The starting design is an 80-residue minibinder that lays two helices across a DUF1365 domain-containing protein from Hyphomicrobiales. Its first helix runs along the target's strands and reaches a short target helix, its connecting loop lies beside that helix, and its second helix rests on the neighboring strands. All structures and binding outcomes described here are computational predictions, not measurements.

Target sequence: MGYWPEHIIEGERLDLSHVEPFQLNCYVKNLDRTLCLDVVFSNHCFTEAFKEGEHAPALKIMDGSSPRAFDRRRYALSAHLPGLVRSLPGAAVWQTPTERNYMYFMALIDGSGRDYQMFFHLKKEKGSADLRLRVESAYSVERAGALIKSSTKVRFPVLCQKVFQNQLLRFHTKR

Starting binder: MSRANRSPAARRRAAVERRRLERKLDRPWARIEHYLAQWAALGEDGVFTPAERRRLRAIRRKIAKYEGRSDRINDRIDEL

Predicted structure:
């Protein structure tokens, strides 16, 4: 579908069909209800901030107020995103250390020990869907331990329930 | 309710404005990515020095600042 503008990277049209918006269903046991989520992706899933002198001009994407640089590593890994998002109803996720409604999911993509972090925002939607899930960024990291240990883990359907009911997303840890 | 009664032209205009607002998320998310990377690089095995704990508090405040900006943009998107 035509969500993304056409991007030409090094003479070739960039295929972004895997990150077109889609709908996700998530059964929430405590509501005895399946919630419908609108899923949308940020271009941060296949770009990084453009840095003059570091990135070749041919990698520049002008899709917004700030220039972005196409990142082949991020793009290659983004092929995993639809499957990871569809796995969320059976998964646990982490809340960022700020105790806001920004979450992340960790997946091992290969046996190298590198983790793929998918950061998303979840919000109650007004309209055709119940919730909106925006994947704000996704990239691999070599070291995630300090962030994980600083973060609160929650089951994704529980998160959906709390957001749908406008409940506070504060998961207090008694330590 | 008012969303359900929109004309096709009004829906197209809302879709264009949603895309414009989504592009505005680039700036706060570039900052959030920067500070999350700094957080991930600190500490080993969950043990932080006092200096590292002070640094983490500063990083947390920066992330919260830019998540707040992201929240306001997402709130506008929600109103479409």
């Amino acid at each position: 579908m035509g969500y993304w503008p056409e991007h030409i990277i090094e003479g070739e049209r960039l295929d972004l069909s895997h990150v077109e918006p889609f709908q996700l269903n998530c059964y929430v046991k405590n509501l005895d209800r399946t919630l419908c989520l609108d899923v949308v992706f940020s271009n941060h899933c296949f770009t990084e901030a453009f840095k003059e002198g570091e990135h070749a001009p041919a990698l520049k994407i002008m899709d917004g107020s700030s220039p972005r640089a196409f990142d082949r590593r991020r793009y290659a890994l983004s092929a995993h995103l639809p499957g990871l998002v569809r796995s969320l109803p059976g998964a646990a996720v982490w809340q960022t250390p700020t105790e806001r409604n920004y979450m992340y999911f960790m997946a091992l993509i290969d046996g190298s020990g590198r983790d793929y972090q998918m950061f998303f925002h979840l919000k109650k939607e007004k309209g055709s869907a119940d919730l909106r899930l925006r994947v704000e960024s996704a990239y691999s990291v070599e070291r995630a331990g300090a962030l994980i240990k600083s973060s609160t883990k929650v089951r994704f359907p529980v998160l959906c329930q709390k957001v749908f009911q406008n409940q506070l997303l504060r998961f207090h840890t008694k330590r | 309710m008012s969303r359900a009664n929109r004309s096709p032209a009004a829906r197209r205009r809302a879709a264009v404005e949603r895309r414009r607002l989504e592009r505005k998320l680039d700036r706060p998310w570039a900052r959030i990515e920067h500070y999350l990377a700094q957080w991930a690089a600190l500490g080993e095995d969950g043990v932080f020095t006092p200096a590292e704990r002070r640094r983490l508090r500063a990083i947390r405040r920066k992330i919260a600042k830019y998540e707040g900006r992201s929240d306001r943009i997402n709130d506008r998107i929600d109103e479409l």

Each variant is compared with the parent, the best design so far. Mutated residues always belong to the binder.

## Positions 3, 26 and 36

Arg3 to Tyr, Asp26 to Arg and Leu36 to Trp are combined. In the parent, these residues respectively contact the target's Glu125 and Lys126, hydrogen-bond to its His44, and pack against its Phe119 and Leu147. The set is predicted to be very harmful. No reliable binding pose emerges, and no single mutation can be blamed.

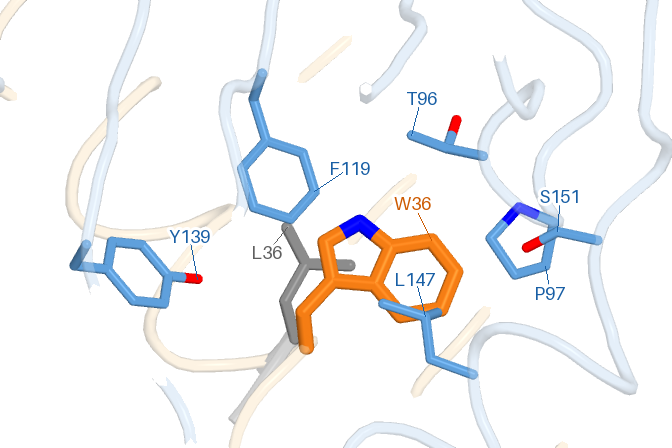
Leu36 to Trp, overlaid on the parent's pose near target Phe119 and Leu147, with the old side chain gray, the new one orange and target residues blue. The close-ups each come from a single predicted structure, whose polar contacts are dashed; only those that persist from model to model count as bonds in the text.

## Position 36

Leu36 to Val alone shortens the side chain resting on target Phe119 and Leu147. The predicted effect is severely harmful, and the binder's placement becomes uncertain. Valine may be too short for this hydrophobic patch, and it also favors helices less than leucine does.

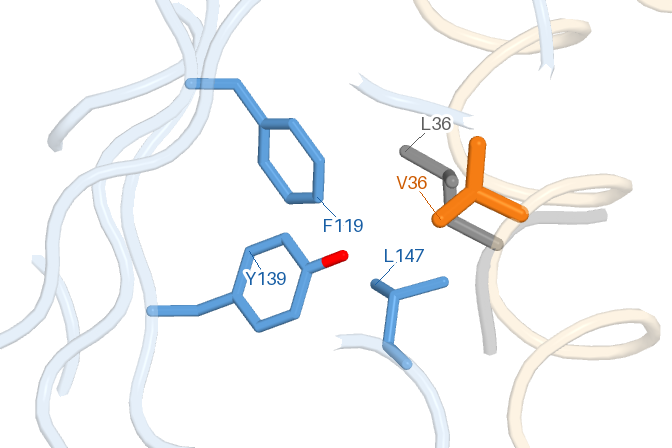
Leu36 to Val, with target Phe119, Tyr139 and Leu147.

## Positions 26, 39 and 67

This variant changes Asp26 to Glu, Trp39 to Leu and Glu67 to Phe. Asp26 bonds to target His44, Trp39 lies against target Pro97, Ala146, Leu147 and Ser150, and Glu67 hydrogen-bonds to target Thr96 and Thr98. Together the mutations are predicted to be harmful. Glu26 reaches target Ser65, Ser66 and Arg68, but Leu39 keeps only Ala146 and Leu147, and Phe67 packs without hydrogen bonding. The losses plausibly outweigh the gains.

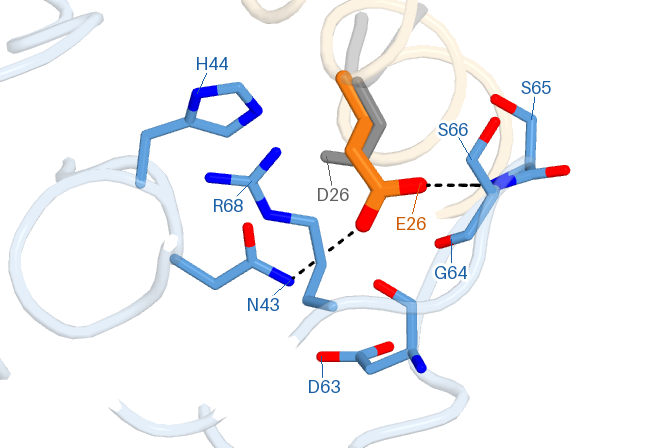
Asp26 to Glu, with target His44, Ser65, Ser66 and Arg68.

## Position 48

Phe48 to Asp replaces a loop residue that leans on target Ala146. This is predicted to be highly harmful, leaving no dependable pose. A carboxylate probably suits this nonpolar spot poorly, and the ring may also support the binder's own fold.

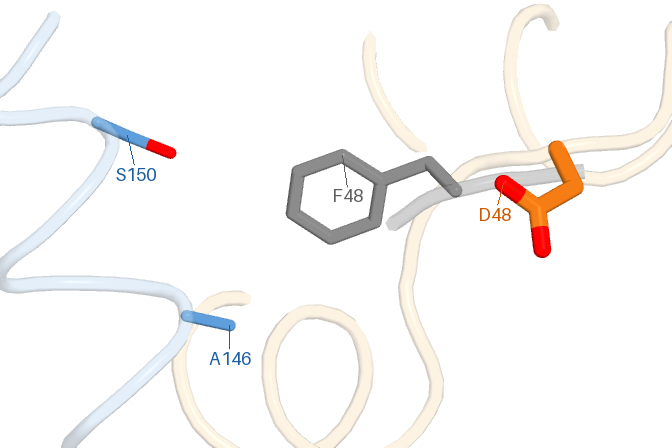
Phe48 to Asp, overlaid on the parent's pose beside target Ala146 and Ser150.

## Position 44

Glu44 to Leu alters the loop's salt-bridge partner for target Arg143. The mutation is predicted to be very harmful, and the complex cannot be modelled with confidence. Leucine cannot pair with arginine, although a disturbed loop could also explain the result.

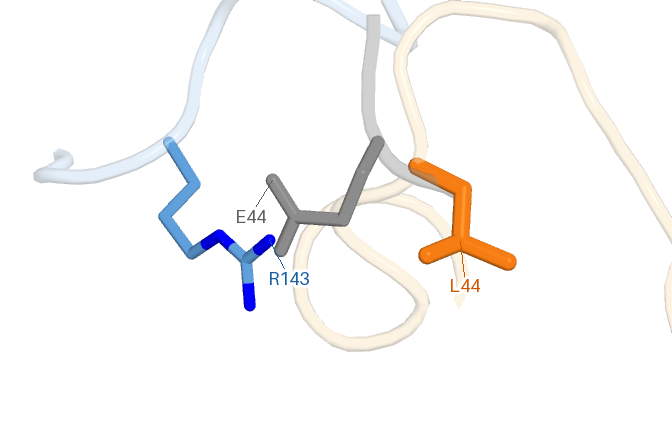
Glu44 to Leu, with target Arg143.

## Positions 36, 44 and 67

Leu36 to Ile, Glu44 to Tyr and Glu67 to Arg alter the contacts with target Phe119 and Leu147, Arg143, and Thr96 and Thr98, respectively. The combination is predicted to be strongly harmful, with no trustworthy pose. This echoes the single mutations at 36 and 44 and says little about Arg67 itself.

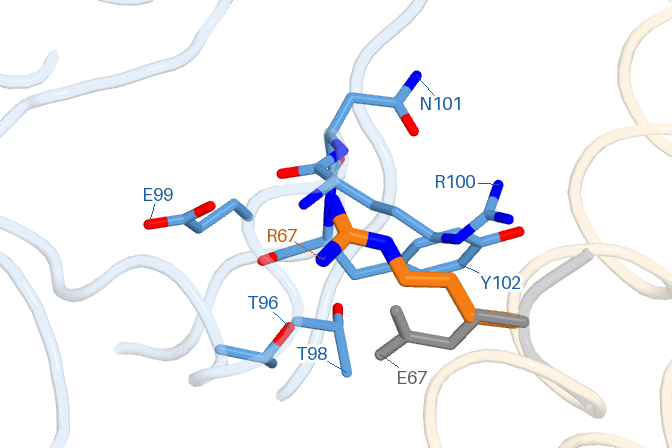
Glu67 to Arg, overlaid on the parent's pose near target Thr96, Thr98, Arg100 and Tyr102.

## Positions 18, 19 and 25

Arg18 to Tyr, Arg19 to Phe and Leu25 to Phe place aromatic rings on the first helix. The original residues contact target Glu125, Tyr3 and Arg134, respectively. The prediction is very harmful, and no convincing pose remains. Added bulk or lost polar bonds could be responsible.

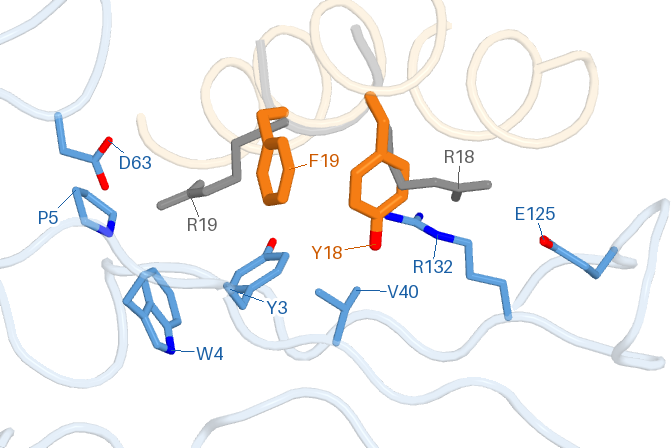
Arg18 to Tyr and Arg19 to Phe, overlaid on the parent's pose near target Tyr3, Glu125 and Arg132.

## Position 26

Asp26 to Asn removes the charge from a residue that hydrogen-bonds to target His44. The change is predicted to be helpful, and this variant becomes the parent. Asn26 packs against His44 and hydrogen-bonds to target Ser42, Asp63 and Arg134. Its amide can donate as well as accept hydrogen bonds, which likely suits the acidic Asp63 better than a carboxylate does.

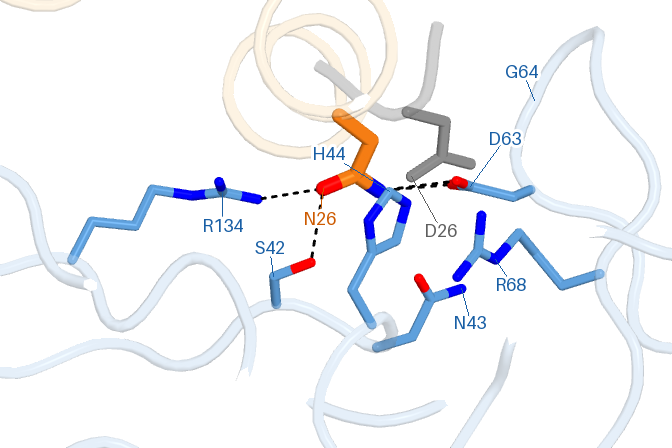
Asp26 to Asn, with target Ser42, His44, Asp63 and Arg134.

## Positions 19, 32 and 33

Arg19 to Tyr, Ile32 to Lys and Glu33 to Asp come together. Arg19 touches target Tyr3, Ile32 touches target Tyr102, and Glu33 hydrogen-bonds to target Ser137 and Tyr139. The trio is predicted to be severely harmful and yields no credible pose. A charge at a hydrophobic contact and a shorter acid are both possible causes.

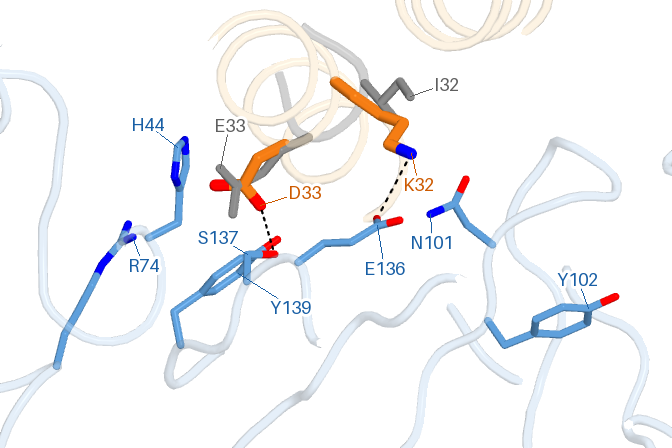
Ile32 to Lys and Glu33 to Asp, with target Tyr102, Ser137 and Tyr139.

## Position 74

Asn74 to Asp charges a second-helix residue that touches target Lys123 and hydrogen-bonds to target Arg132. It is predicted to be harmless but no improvement, so the parent stays. Asp74 forms salt bridges with target Arg100 and Arg132, while the binder's Ser70 loses its bond to target Tyr102. Such changes may cancel.

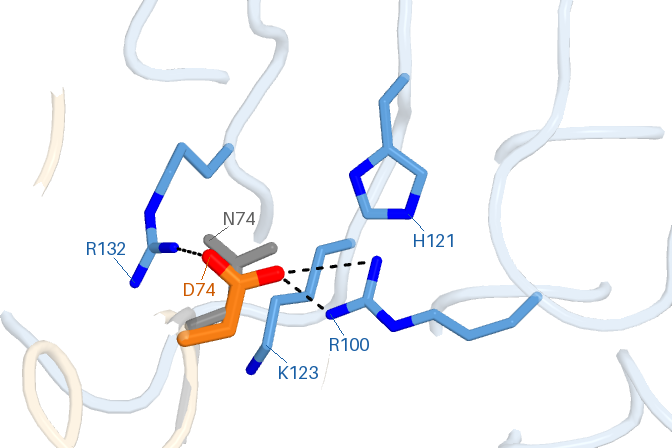
Asn74 to Asp, with target Arg100, Lys123 and Arg132.

## Position 30

Ala30 to Asp enlarges a first-helix residue that only grazes target His44. Predicted to be helpful, the mutation is carried forward. Asp30 hydrogen-bonds to His44, packs against target Ala49 and forms a salt bridge with target Arg68. The short acid appears to engage polar partners that alanine leaves unused.

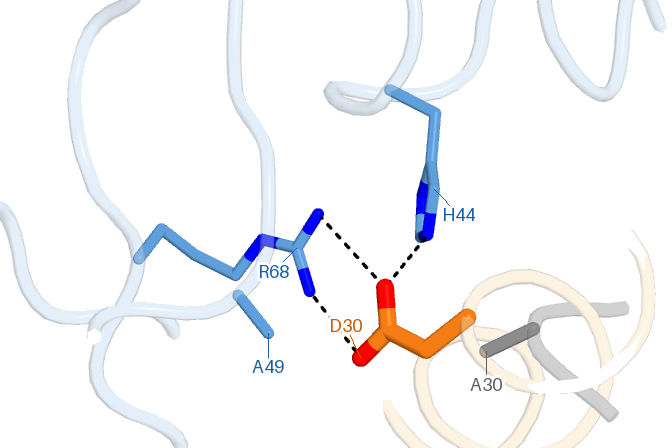
Ala30 to Asp, with target His44, Ala49 and Arg68.

## Position 29

Trp29 to Tyr shrinks a ring that sits among target His44, Phe119, Glu136 and Ser137 and hydrogen-bonds to Glu136. The substitution is predicted to be harmful. Tyr29 touches target His44, Tyr102 and Glu136 but loses Phe119, Ser137 and the hydrogen bond, suggesting that the broader indole fills this site better.

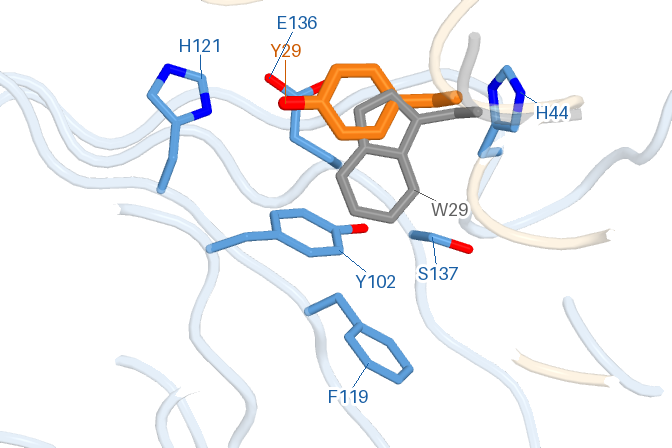
Trp29 to Tyr, with target His44, Tyr102, Phe119, Glu136 and Ser137.

## Position 45

Asp45 to Asn neutralizes a loop residue whose backbone hydrogen-bonds to target Lys149. The swap is predicted to be harmless, with essentially no change, and is not kept. Asn45 scarcely reaches Lys149, so that contact seems dispensable.

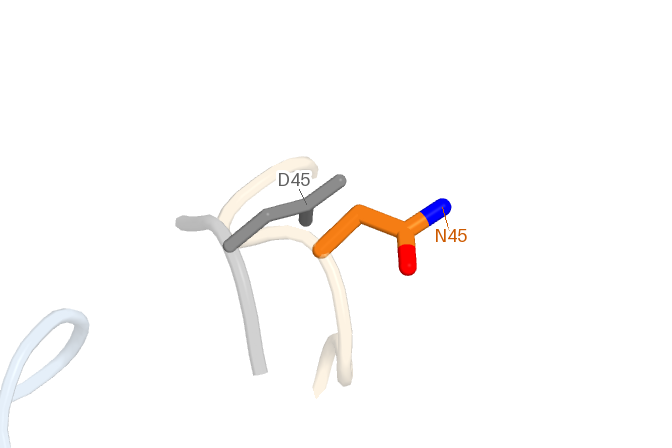
Asp45 to Asn, with no target residue close enough to draw.

## Position 22

Glu22 to Trp replaces a first-helix acid that hydrogen-bonds to target Tyr3 and forms salt bridges with target Arg132 and Arg134. The predicted outcome is very harmful. Trp22 packs against Tyr3 and Arg134 but makes none of those polar bonds, which probably leaves the arginines short of a countercharge.

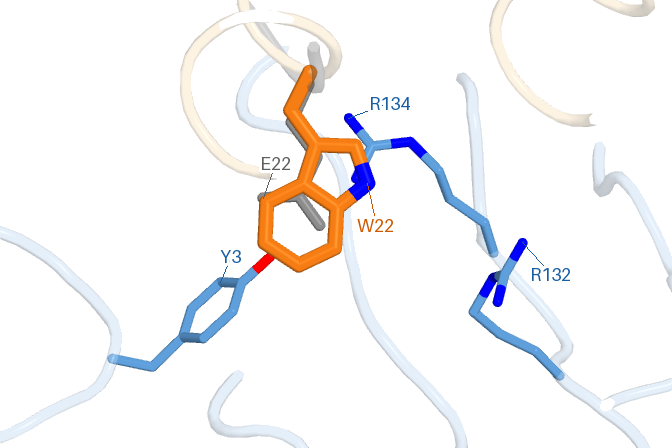
Glu22 to Trp, with target Tyr3, Arg132 and Arg134.

## Position 26 again

Asn26 to Phe changes a residue that now rests on target His44 and hydrogen-bonds to target Asp63 and Ser66. This is predicted to be strongly harmful. The ring touches target Asn43, His44, Asp63 and Arg68, but the bonds to Asp63 and Ser66 disappear. Packing apparently cannot replace hydrogen bonding in this polar site.

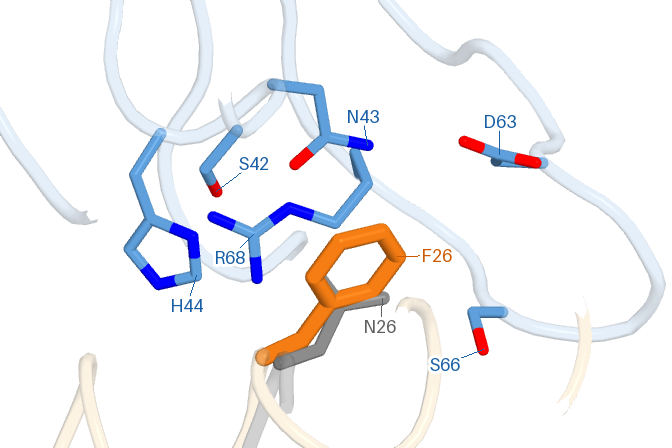
Asn26 to Phe, with target His44, Asp63, Ser66 and Arg68.

## Positions 23, 67 and 75

Arg23 to Val, Glu67 to Lys and Asp75 to Glu are combined. Arg23 packs against target Asp63, Glu67 contacts target Thr98 and Arg100, and Asp75 pairs with target Lys123. The set is predicted to be helpful, and all three are kept. Val23 still touches Asp63, while Glu75 has no stable partner. Lys67 lies along target Thr98 and Met103 and hydrogen-bonds to the backbone of target Tyr102. Its long chain and terminal amine may suit this strand, but the gain cannot be assigned to one mutation.

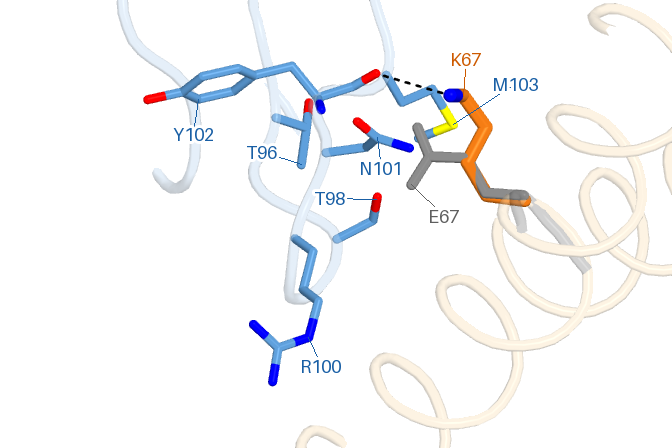
Glu67 to Lys, with target Thr98, Tyr102 and Met103.

## The resulting design

The best design carries Arg23 to Val, Asp26 to Asn, Ala30 to Asp, Glu67 to Lys and Asp75 to Glu. It is predicted to bind far better than the starting design, with a confidently modelled interface.

Final binder: MSRANRSPAARRRAAVERRRLEVKLNRPWDRIEHYLAQWAALGEDGVFTPAERRRLRAIRRKIAKYKGRSDRINERIDEL

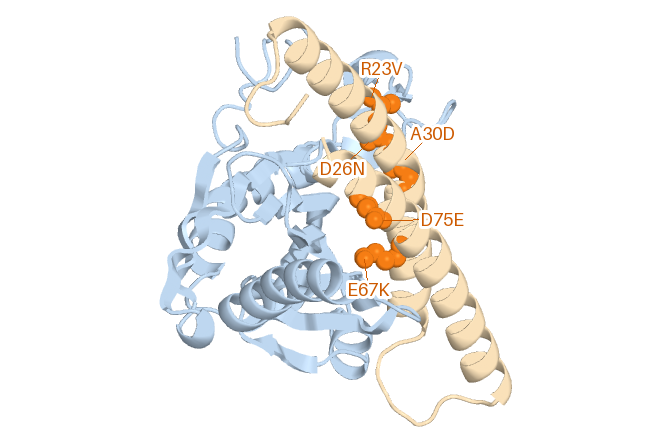
The final complex, with the target pale blue, the binder pale orange and side chains that differ from the start as orange spheres.

The predictions favor a first helix that matches the target's alternating polar and hydrophobic patches. Its polar positions call for an acid at 22 facing target Arg134, a small amide at 26 beside target Asp63 and Ser66, and a short acid at 30 for target His44 and Arg68. Its hydrophobic core is best served by Trp29 against target Phe119 and Leu36 between target Phe119 and Leu147. Glu33 and Trp39 also make extensive contacts, but are changed only in combinations.

In the loop, the predictions favor keeping Glu44 and Phe48, while position 45 accepts an acid or an amide. The final model shows neither the Glu44 salt bridge nor the Phe48 contact, so their role may be partly structural. The second helix accommodates Lys67 and either Asn or Asp at 74. The changes to avoid are aromatic rings at the polar positions 22 and 26, smaller side chains at 29 and 36, leucine at 44 and aspartate at 48.